# Shaping a minibinder against a phosphopantetheinyl transferase domain

Target, a 4'-phosphopantetheinyl transferase domain-containing protein: MNSVFAHGVGVDILHLPRLLSLLSRRPVSKLTDRILTATELAEFQRLSSIKPPNHTHALSNPAIRFLAARWTAKEAAYKASANLIPTTKEQWMGWKNFEILKGSRGEPLLTIRDGGGEKIGNGQVSISHDGDYVIAIVMVQH

Starting minibinder, 83 residues: GPAVTFSDFILDLDDDDDDEEAEELLRMAFYHPDYSEFSSSDLEKLVKALEKYISTAKNPRMRAALESILPAARAVLERRRRQ

Backbone model:
Amino acid sequence: MNSVFAHGVGVDILHLPRLLSLLSRRPVSKLTDRILTATELAEFQRLSSIKPPNHTHALSNPAIRFLAARWTAKEAAYKASANLIPTTKEQWMGWKNFEILKGSRGEPLLTIRDGGGEKIGNGQVSISHDGDYVIAIVMVQH
Amino acid sequence: GPAVTFSDFILDLDDDDDDEEAEELLRMAFYHPDYSEFSSSDLEKLVKALEKYISTAKNPRMRAALESILPAARAVLERRRRQ
């Protein structure tokens, strides 16, 4: 039985050029298929269909920044959840157990589901970009 | 700090390895250091994955990080086999 104060906090930071280096070595679809839920993937694909201005750098590409933000936030969410979730295989957390969608005010909100799709938690997400860095802080609550 | 994380591991992979179970086990190992809580079946899979990733790692810092995990996981399995 978990404590009444079963809250967790996690932080993660991502240097975008490392993500771009990875994407130069493998198809973006392999990464997005692993990391993004169906709803998140639809938003990524929508962003990818928008032709950027001619002088837009890859590091400013909205689809790439969306993927980076979701990667960073989900890693932070995993860290925030690590103390709350047993290490058994039936209860472990993969990338798609975390879903980050926009709330009614456009804010990122985290939902956590088990392998059967049952909601088992939620969280608040804050994402910041500065130059080539993305940082995410996640607070998870059961 | 310069500490190696699970995200560093994924970002540094060179080959097209699509073993989600091994990835999840390694993620658990990076963040849950008490390997006695893993099942023996999961530890055997983790050890096999670590041996593979160590043998193919090109980044010395990543190889060292993986090599720091492997003995602890093996120690639990060895202890269980003696019981």

The site combines a hydrophobic patch (target L14, L19, L22 and W71), a basic rim (R18, R25, R26, K30 and R34), and a largely aromatic surface (Y78, W92 and W95) bordered by E75 and K89. The binder meets these with helix 1, an acidic loop and helix 2, respectively.

All structures here are computed, and effects on binding are judged from those models rather than measured. Each design makes one or more substitutions in the incumbent, the best binder so far.

## Helix 2 and the acidic loop

Design 1 combines D16W, D19W and R27F. Binder D16 forms a salt bridge with target K30, D19 has no steady partner, and R27 pairs with target E75 while lying against Y78 and W95. The variant is predicted to bind about as strongly as the incumbent, which stays. Neither new tryptophan holds a contact, but F27 rests on target Y78, W92, G94 and W95. Added packing may offset the lost salt bridges.

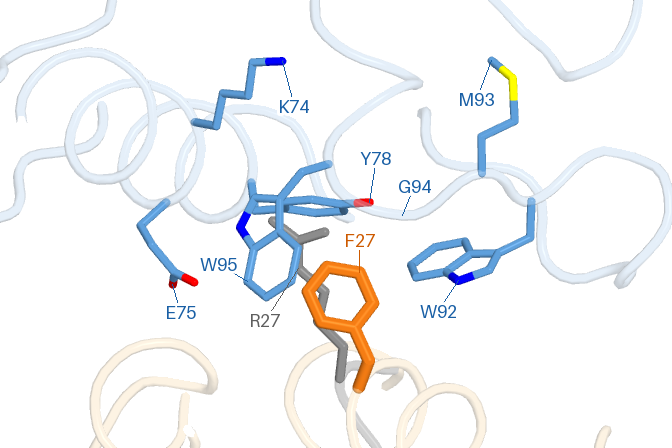
R27F near target E75, Y78, W92 and W95, with the old side chain gray, the new one orange and target residues blue. Here and below, any dashes link polar atoms that lie close in one sampled model; the description keeps to bonds found in a majority of the models.

Design 2 makes L13V, at a loop residue whose backbone hydrogen-bonds to target R25. The modelled grip is tighter than before, and this becomes the incumbent. The backbone bond persists, while binder S7 gains contact with target E75 and binder D42 pairs with target K89. Valine adds no contact itself, so its branched side chain may act by shaping the loop.

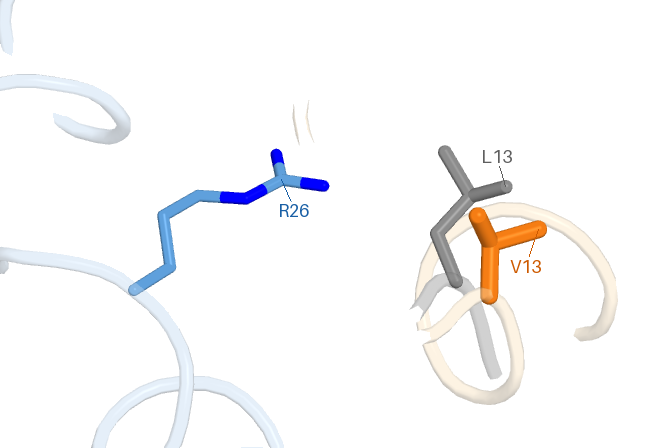
L13V beside target R26.

Design 3 tries R27H, replacing the arginine that pairs with target E75. Predicted binding deteriorates, and R27 stays. Histidine lies against target Y78, W92 and W95 but makes no bond to E75, and binder E21 and L25 lose their packing on W92. The shorter, mostly neutral ring probably compensates poorly for the salt bridge in this setting.

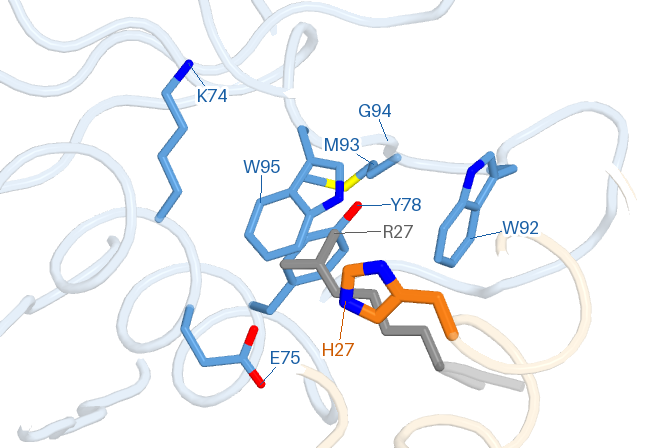
R27H among target E75, Y78, W92 and W95.

Design 4 combines V13Y, E23Y and Y31D. Besides the backbone bond at V13, these touch a salt bridge from binder E23 to target R34, and Y31, which hydrogen-bonds to target E75 and rests on Y78 and K79. The variant is predicted to bind far less strongly and is dropped. No reliable pose emerges, so its contacts are unknown. Aspartate near E75 could be repulsive, but no single substitution can be blamed.

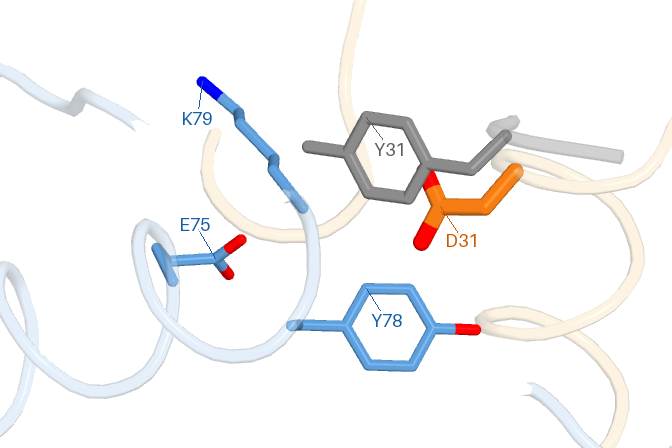
Y31D with target E75, Y78 and K79.

## Helix 1 and the loop contacts

Design 5 makes L11F, where the leucine nestles among target L14, R18, L22 and W71. The predicted grip is looser, so L11 stays. Phenylalanine keeps these neighbours and adds target L19, yet binder D14 and D16 lose their salt bridges to target R25 and K30. The ring seems to fit, perhaps at the cost of shifting the adjoining loop.

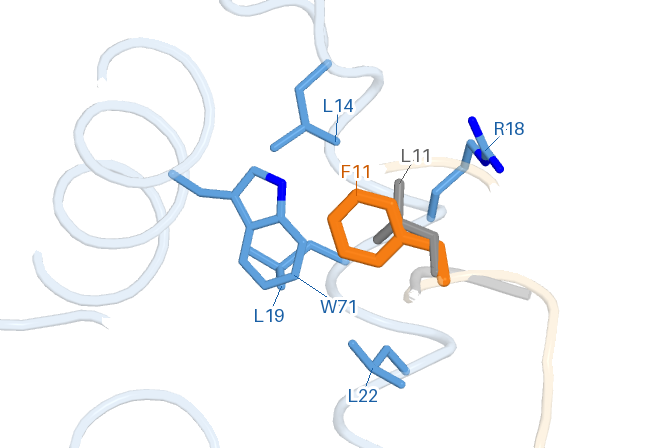
L11F among target L14, R18, L19, L22 and W71.

Design 6 makes H32N, at a loop position with no steady target contact in the incumbent. Computed binding deteriorates, and the substitution is discarded. Asparagine only grazes target Y78, A82 and T87, and the contacts do not explain the decline.

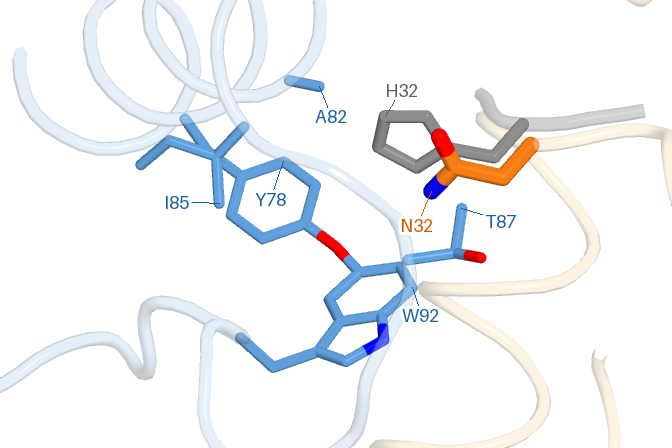
H32N near target Y78, A82, I85 and T87.

Design 7 makes V13A, trimming the residue whose backbone binds target R25. The variant is expected to bind less strongly, and valine stays. The backbone bond survives and binder E23 gains a salt bridge to target R26, but binder D16 loses its own to target K30. With valine ahead of both leucine and alanine, side-chain shape plausibly helps position this loop.

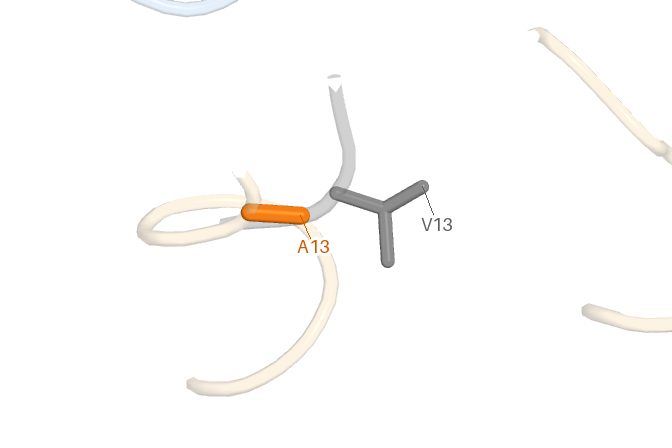
V13A, with no target residue close enough to be drawn.

Design 8 makes D14A, removing a salt bridge to target R25. The modelled grip is looser, so D14 stays. Alanine merely brushes target R25 and R26, and the bonds from binder V13 to target R25 and binder D16 to target K30 also disappear. The aspartate probably helps hold the loop against the basic rim.

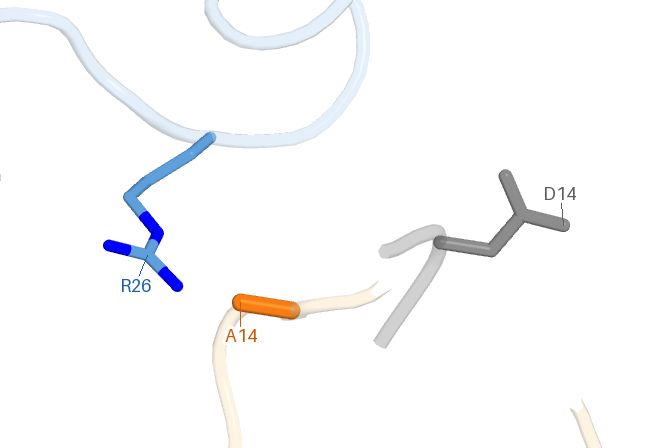
D14A near target R26, with the old binder laid onto the new pose.

Design 9 makes E37Q, neutralizing a loop residue that rests on target T87. Predicted binding deteriorates, and E37 stays. Glutamine scarcely reaches T87, and binder D16 again loses target K30. Why so similar a side chain should do this is unclear.

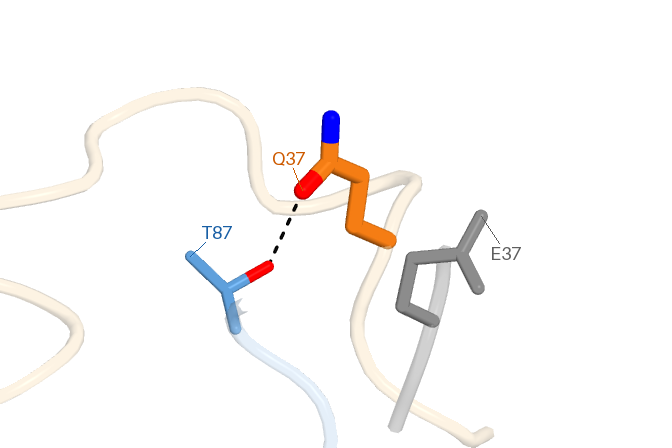
E37Q beside target T87.

## The surface around target K89, W92 and W95

Design 10 makes E21N, where the glutamate pairs with target K89 and lies against W92. The variant is predicted to bind far less strongly and is rejected. The model finds no dependable pose. Asparagine is both shorter and uncharged, suggesting that the reach or charge of E21 helps seat helix 2.

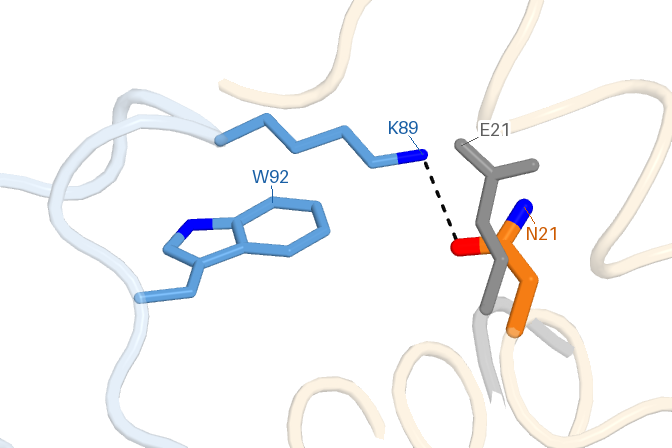
E21N with target K89 and W92.

Design 11 combines D12S, R27M and M28A. Binder D12 and R27 form salt bridges with target R18 and E75, respectively, and M28 contacts target W92. The computed grip is looser, and the incumbent stands. S12 only skims target R25, M27 keeps Y78 and W95, and A28 touches W92 while its backbone bonds to Y78. Losing both salt bridges is a plausible cause, though the effects cannot be separated.

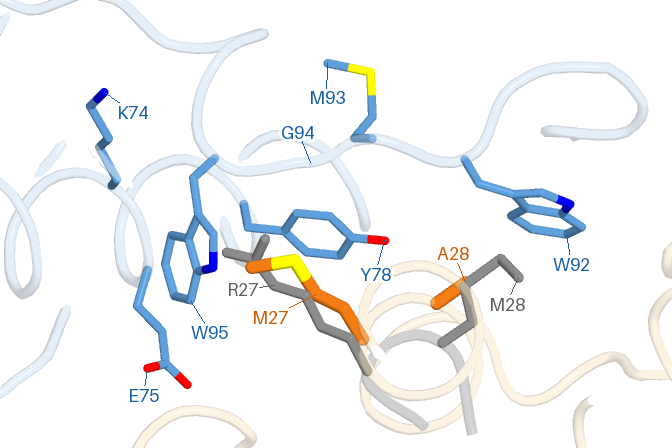
R27M and M28A near target E75, Y78, W92 and W95.

Design 12 makes F6W, enlarging a ring that rests on target W95. Predicted binding deteriorates, so F6 stays. Tryptophan gains no new partner, binder E37 leaves target T87, and binder K45 approaches the like-charged target K89. The extra bulk may nudge the binder without adding useful packing.

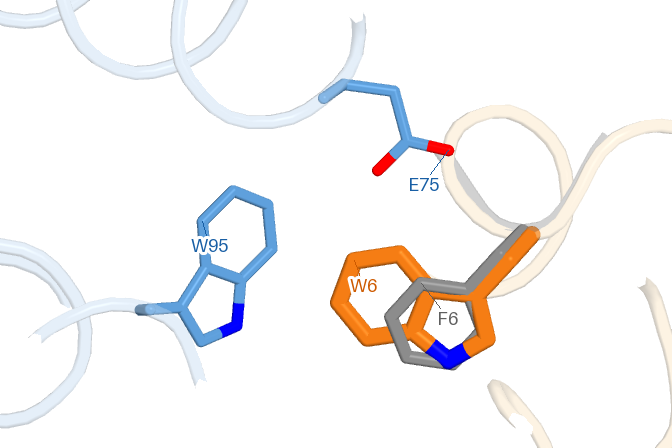
F6W beside target E75 and W95.

Design 13 makes T5W, where threonine has only marginal contact with target K79. The variant is expected to bind less strongly and is set aside. Tryptophan does settle against K79, but hydrogen bonds from binder S7 to target W71 and binder V13 to target R25 are lost. The new contact may come at the price of displacing helix 1.

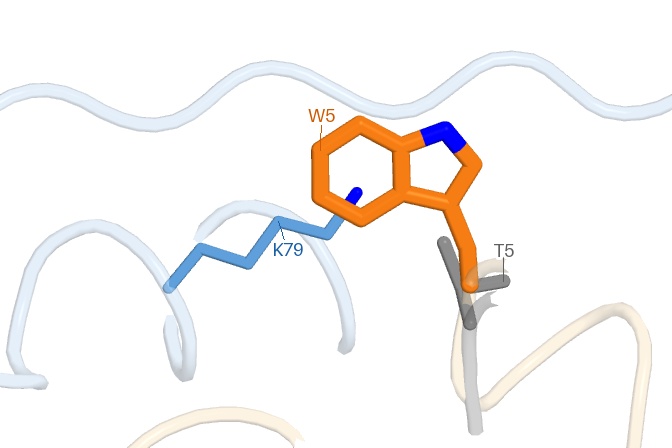
T5W beside target K79.

Design 14 makes D42F, replacing a helix 3 residue that pairs with target K89. The modelled grip is looser, and D42 stays. Phenylalanine hardly meets target E90 and W92, while binder V13 and D14 lose their bonds to target R25. A charge pair appears to have been traded for a ring with little to pack against.

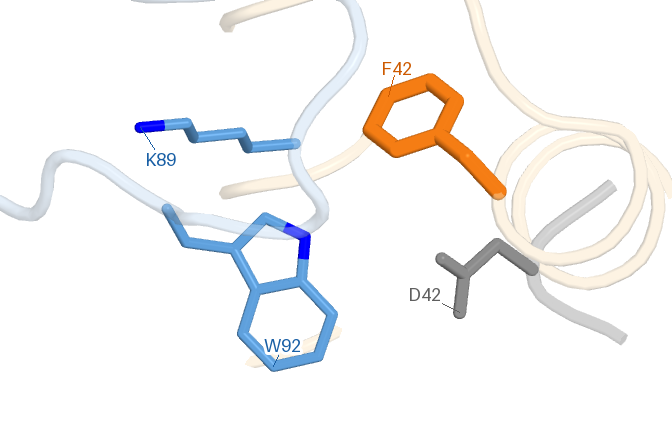
D42F near target K89 and W92.

## The hydrophobic contacts and their polar neighbours

Design 15 combines L11F, R27H and M28L. Binder L11 occupies the patch around target W71, R27 pairs with target E75, and M28 touches target W92. Predicted binding improves, and all three substitutions enter the incumbent. F11 keeps the leucine's partners, H27 now hydrogen-bonds to E75, and L28 contacts target Y78, I85 and W92. Binder E24 also gains hydrogen bonds to Y78 and W92.

L11F and R27H are each unfavorable alone, so context matters. Leucine may seat helix 2 so that histidine reaches E75, but M28L is not tested alone and the credit belongs to the combination.

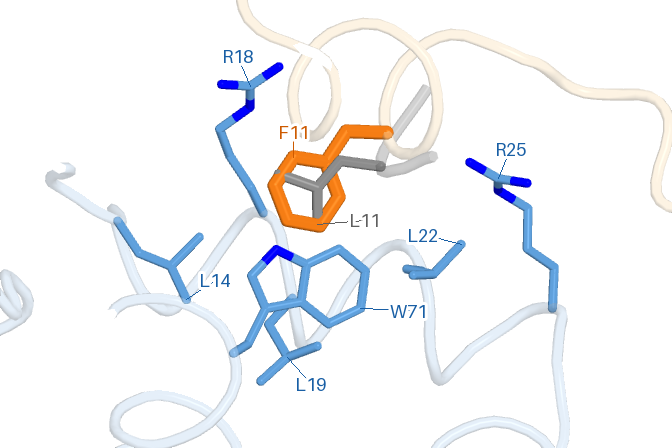
L11F among target L14, R18, L19, L22, R25 and W71.

Design 16 makes D8E, lengthening a side chain that pairs with target R18. The variant is predicted to bind less strongly, so D8 stays. Glutamate keeps the charge but loses the salt bridge and only grazes R18. Aspartate's shorter reach probably suits the spacing.

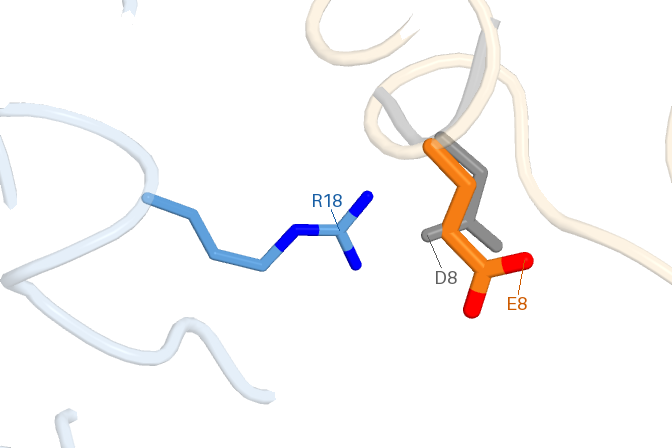
D8E beside target R18.

Design 17 makes E24N, where glutamate hydrogen-bonds to target Y78 and W92 and lies against G94. The predicted grip is far tighter, and this becomes the incumbent. Asparagine exchanges those contacts for a hydrogen bond to the backbone of target M93, and binder E20 gains a salt bridge to target R34. A compact, neutral amide may be easier to bury among aromatic rings than a carboxylate, and unlike a carboxylate it can donate hydrogen bonds.

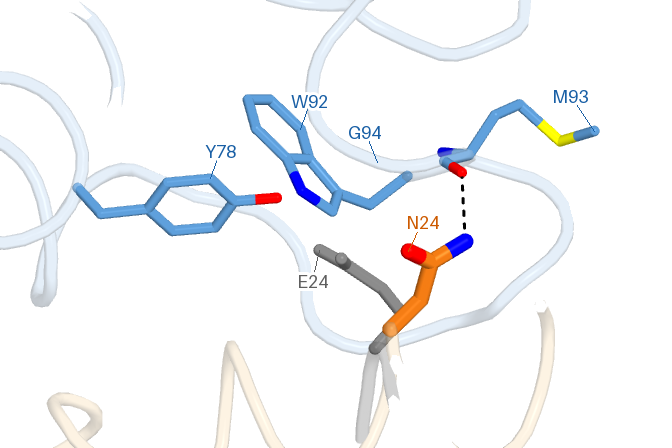
E24N among target Y78, W92, M93 and G94.

Design 18 combines E20Y, L28Y and D42K. Binder E20 pairs with target R34, L28 rests on target I85 and W92, and D42 lies loosely by target T87 to K89. Computed binding deteriorates sharply, and the incumbent stands. Y20 touches R34 without a salt bridge, Y28 keeps I85 and bonds through its backbone to Y78 but loses W92, and K42 bonds to the backbone of K89. Binder E21 also loses its salt bridge to K89. Lost charge pairs and crowding may both contribute.

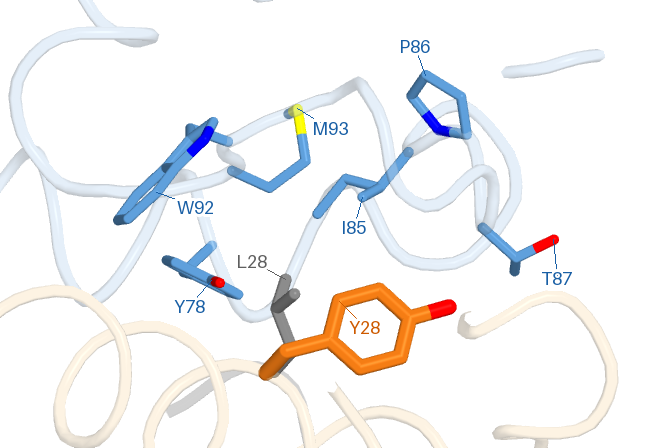
L28Y near target Y78, I85, T87 and W92.

## What the target asks of a binder

Design 17 is the best overall, carrying L11F, L13V, E24N, R27H and M28L. It is predicted to bind far more strongly than the starting binder, with a confidently modelled interface.

Its sequence: GPAVTFSDFIFDVDDDDDDEEAENLLHLAFYHPDYSEFSSSDLEKLVKALEKYISTAKNPRMRAALESILPAARAVLERRRRQ

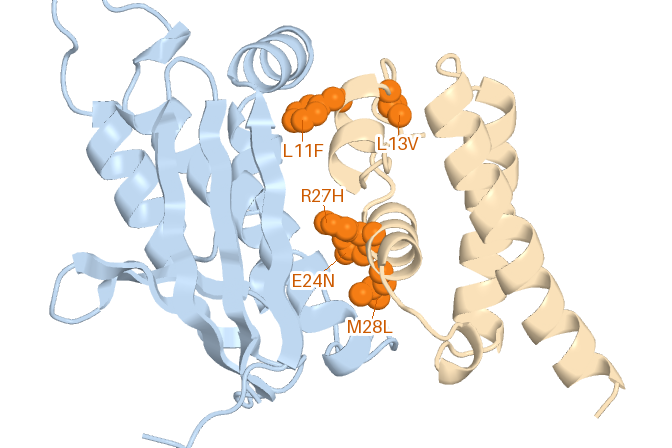
The whole final complex, with the target pale blue, the binder pale orange and side chains that differ from the start as orange spheres.

The predictions favor hydrophobic side chains at binder positions 10 and 11 against target L22 and W71, and phenylalanine at 6 against W95. On helix 2 they favor a small neutral amide at 24, bonding to the target's M93 backbone. Histidine at 27 and tyrosine at 31 combine packing on target Y78 with hydrogen bonds to E75, and leucine at 28 meets I85 and W92. F11, H27 and L28 are supported as a set.

Around this core, the models favor acids facing the target's basic residues: binder D8 and D12 toward R18, the acidic loop with E20 and E23 toward R25, K30 and R34, and especially E21 toward K89. Valine suits loop position 13. They disfavor tryptophan at binder positions 5 and 6, phenylalanine at 42, removing the charge at 14, 21 or 37, and lengthening the acid at 8.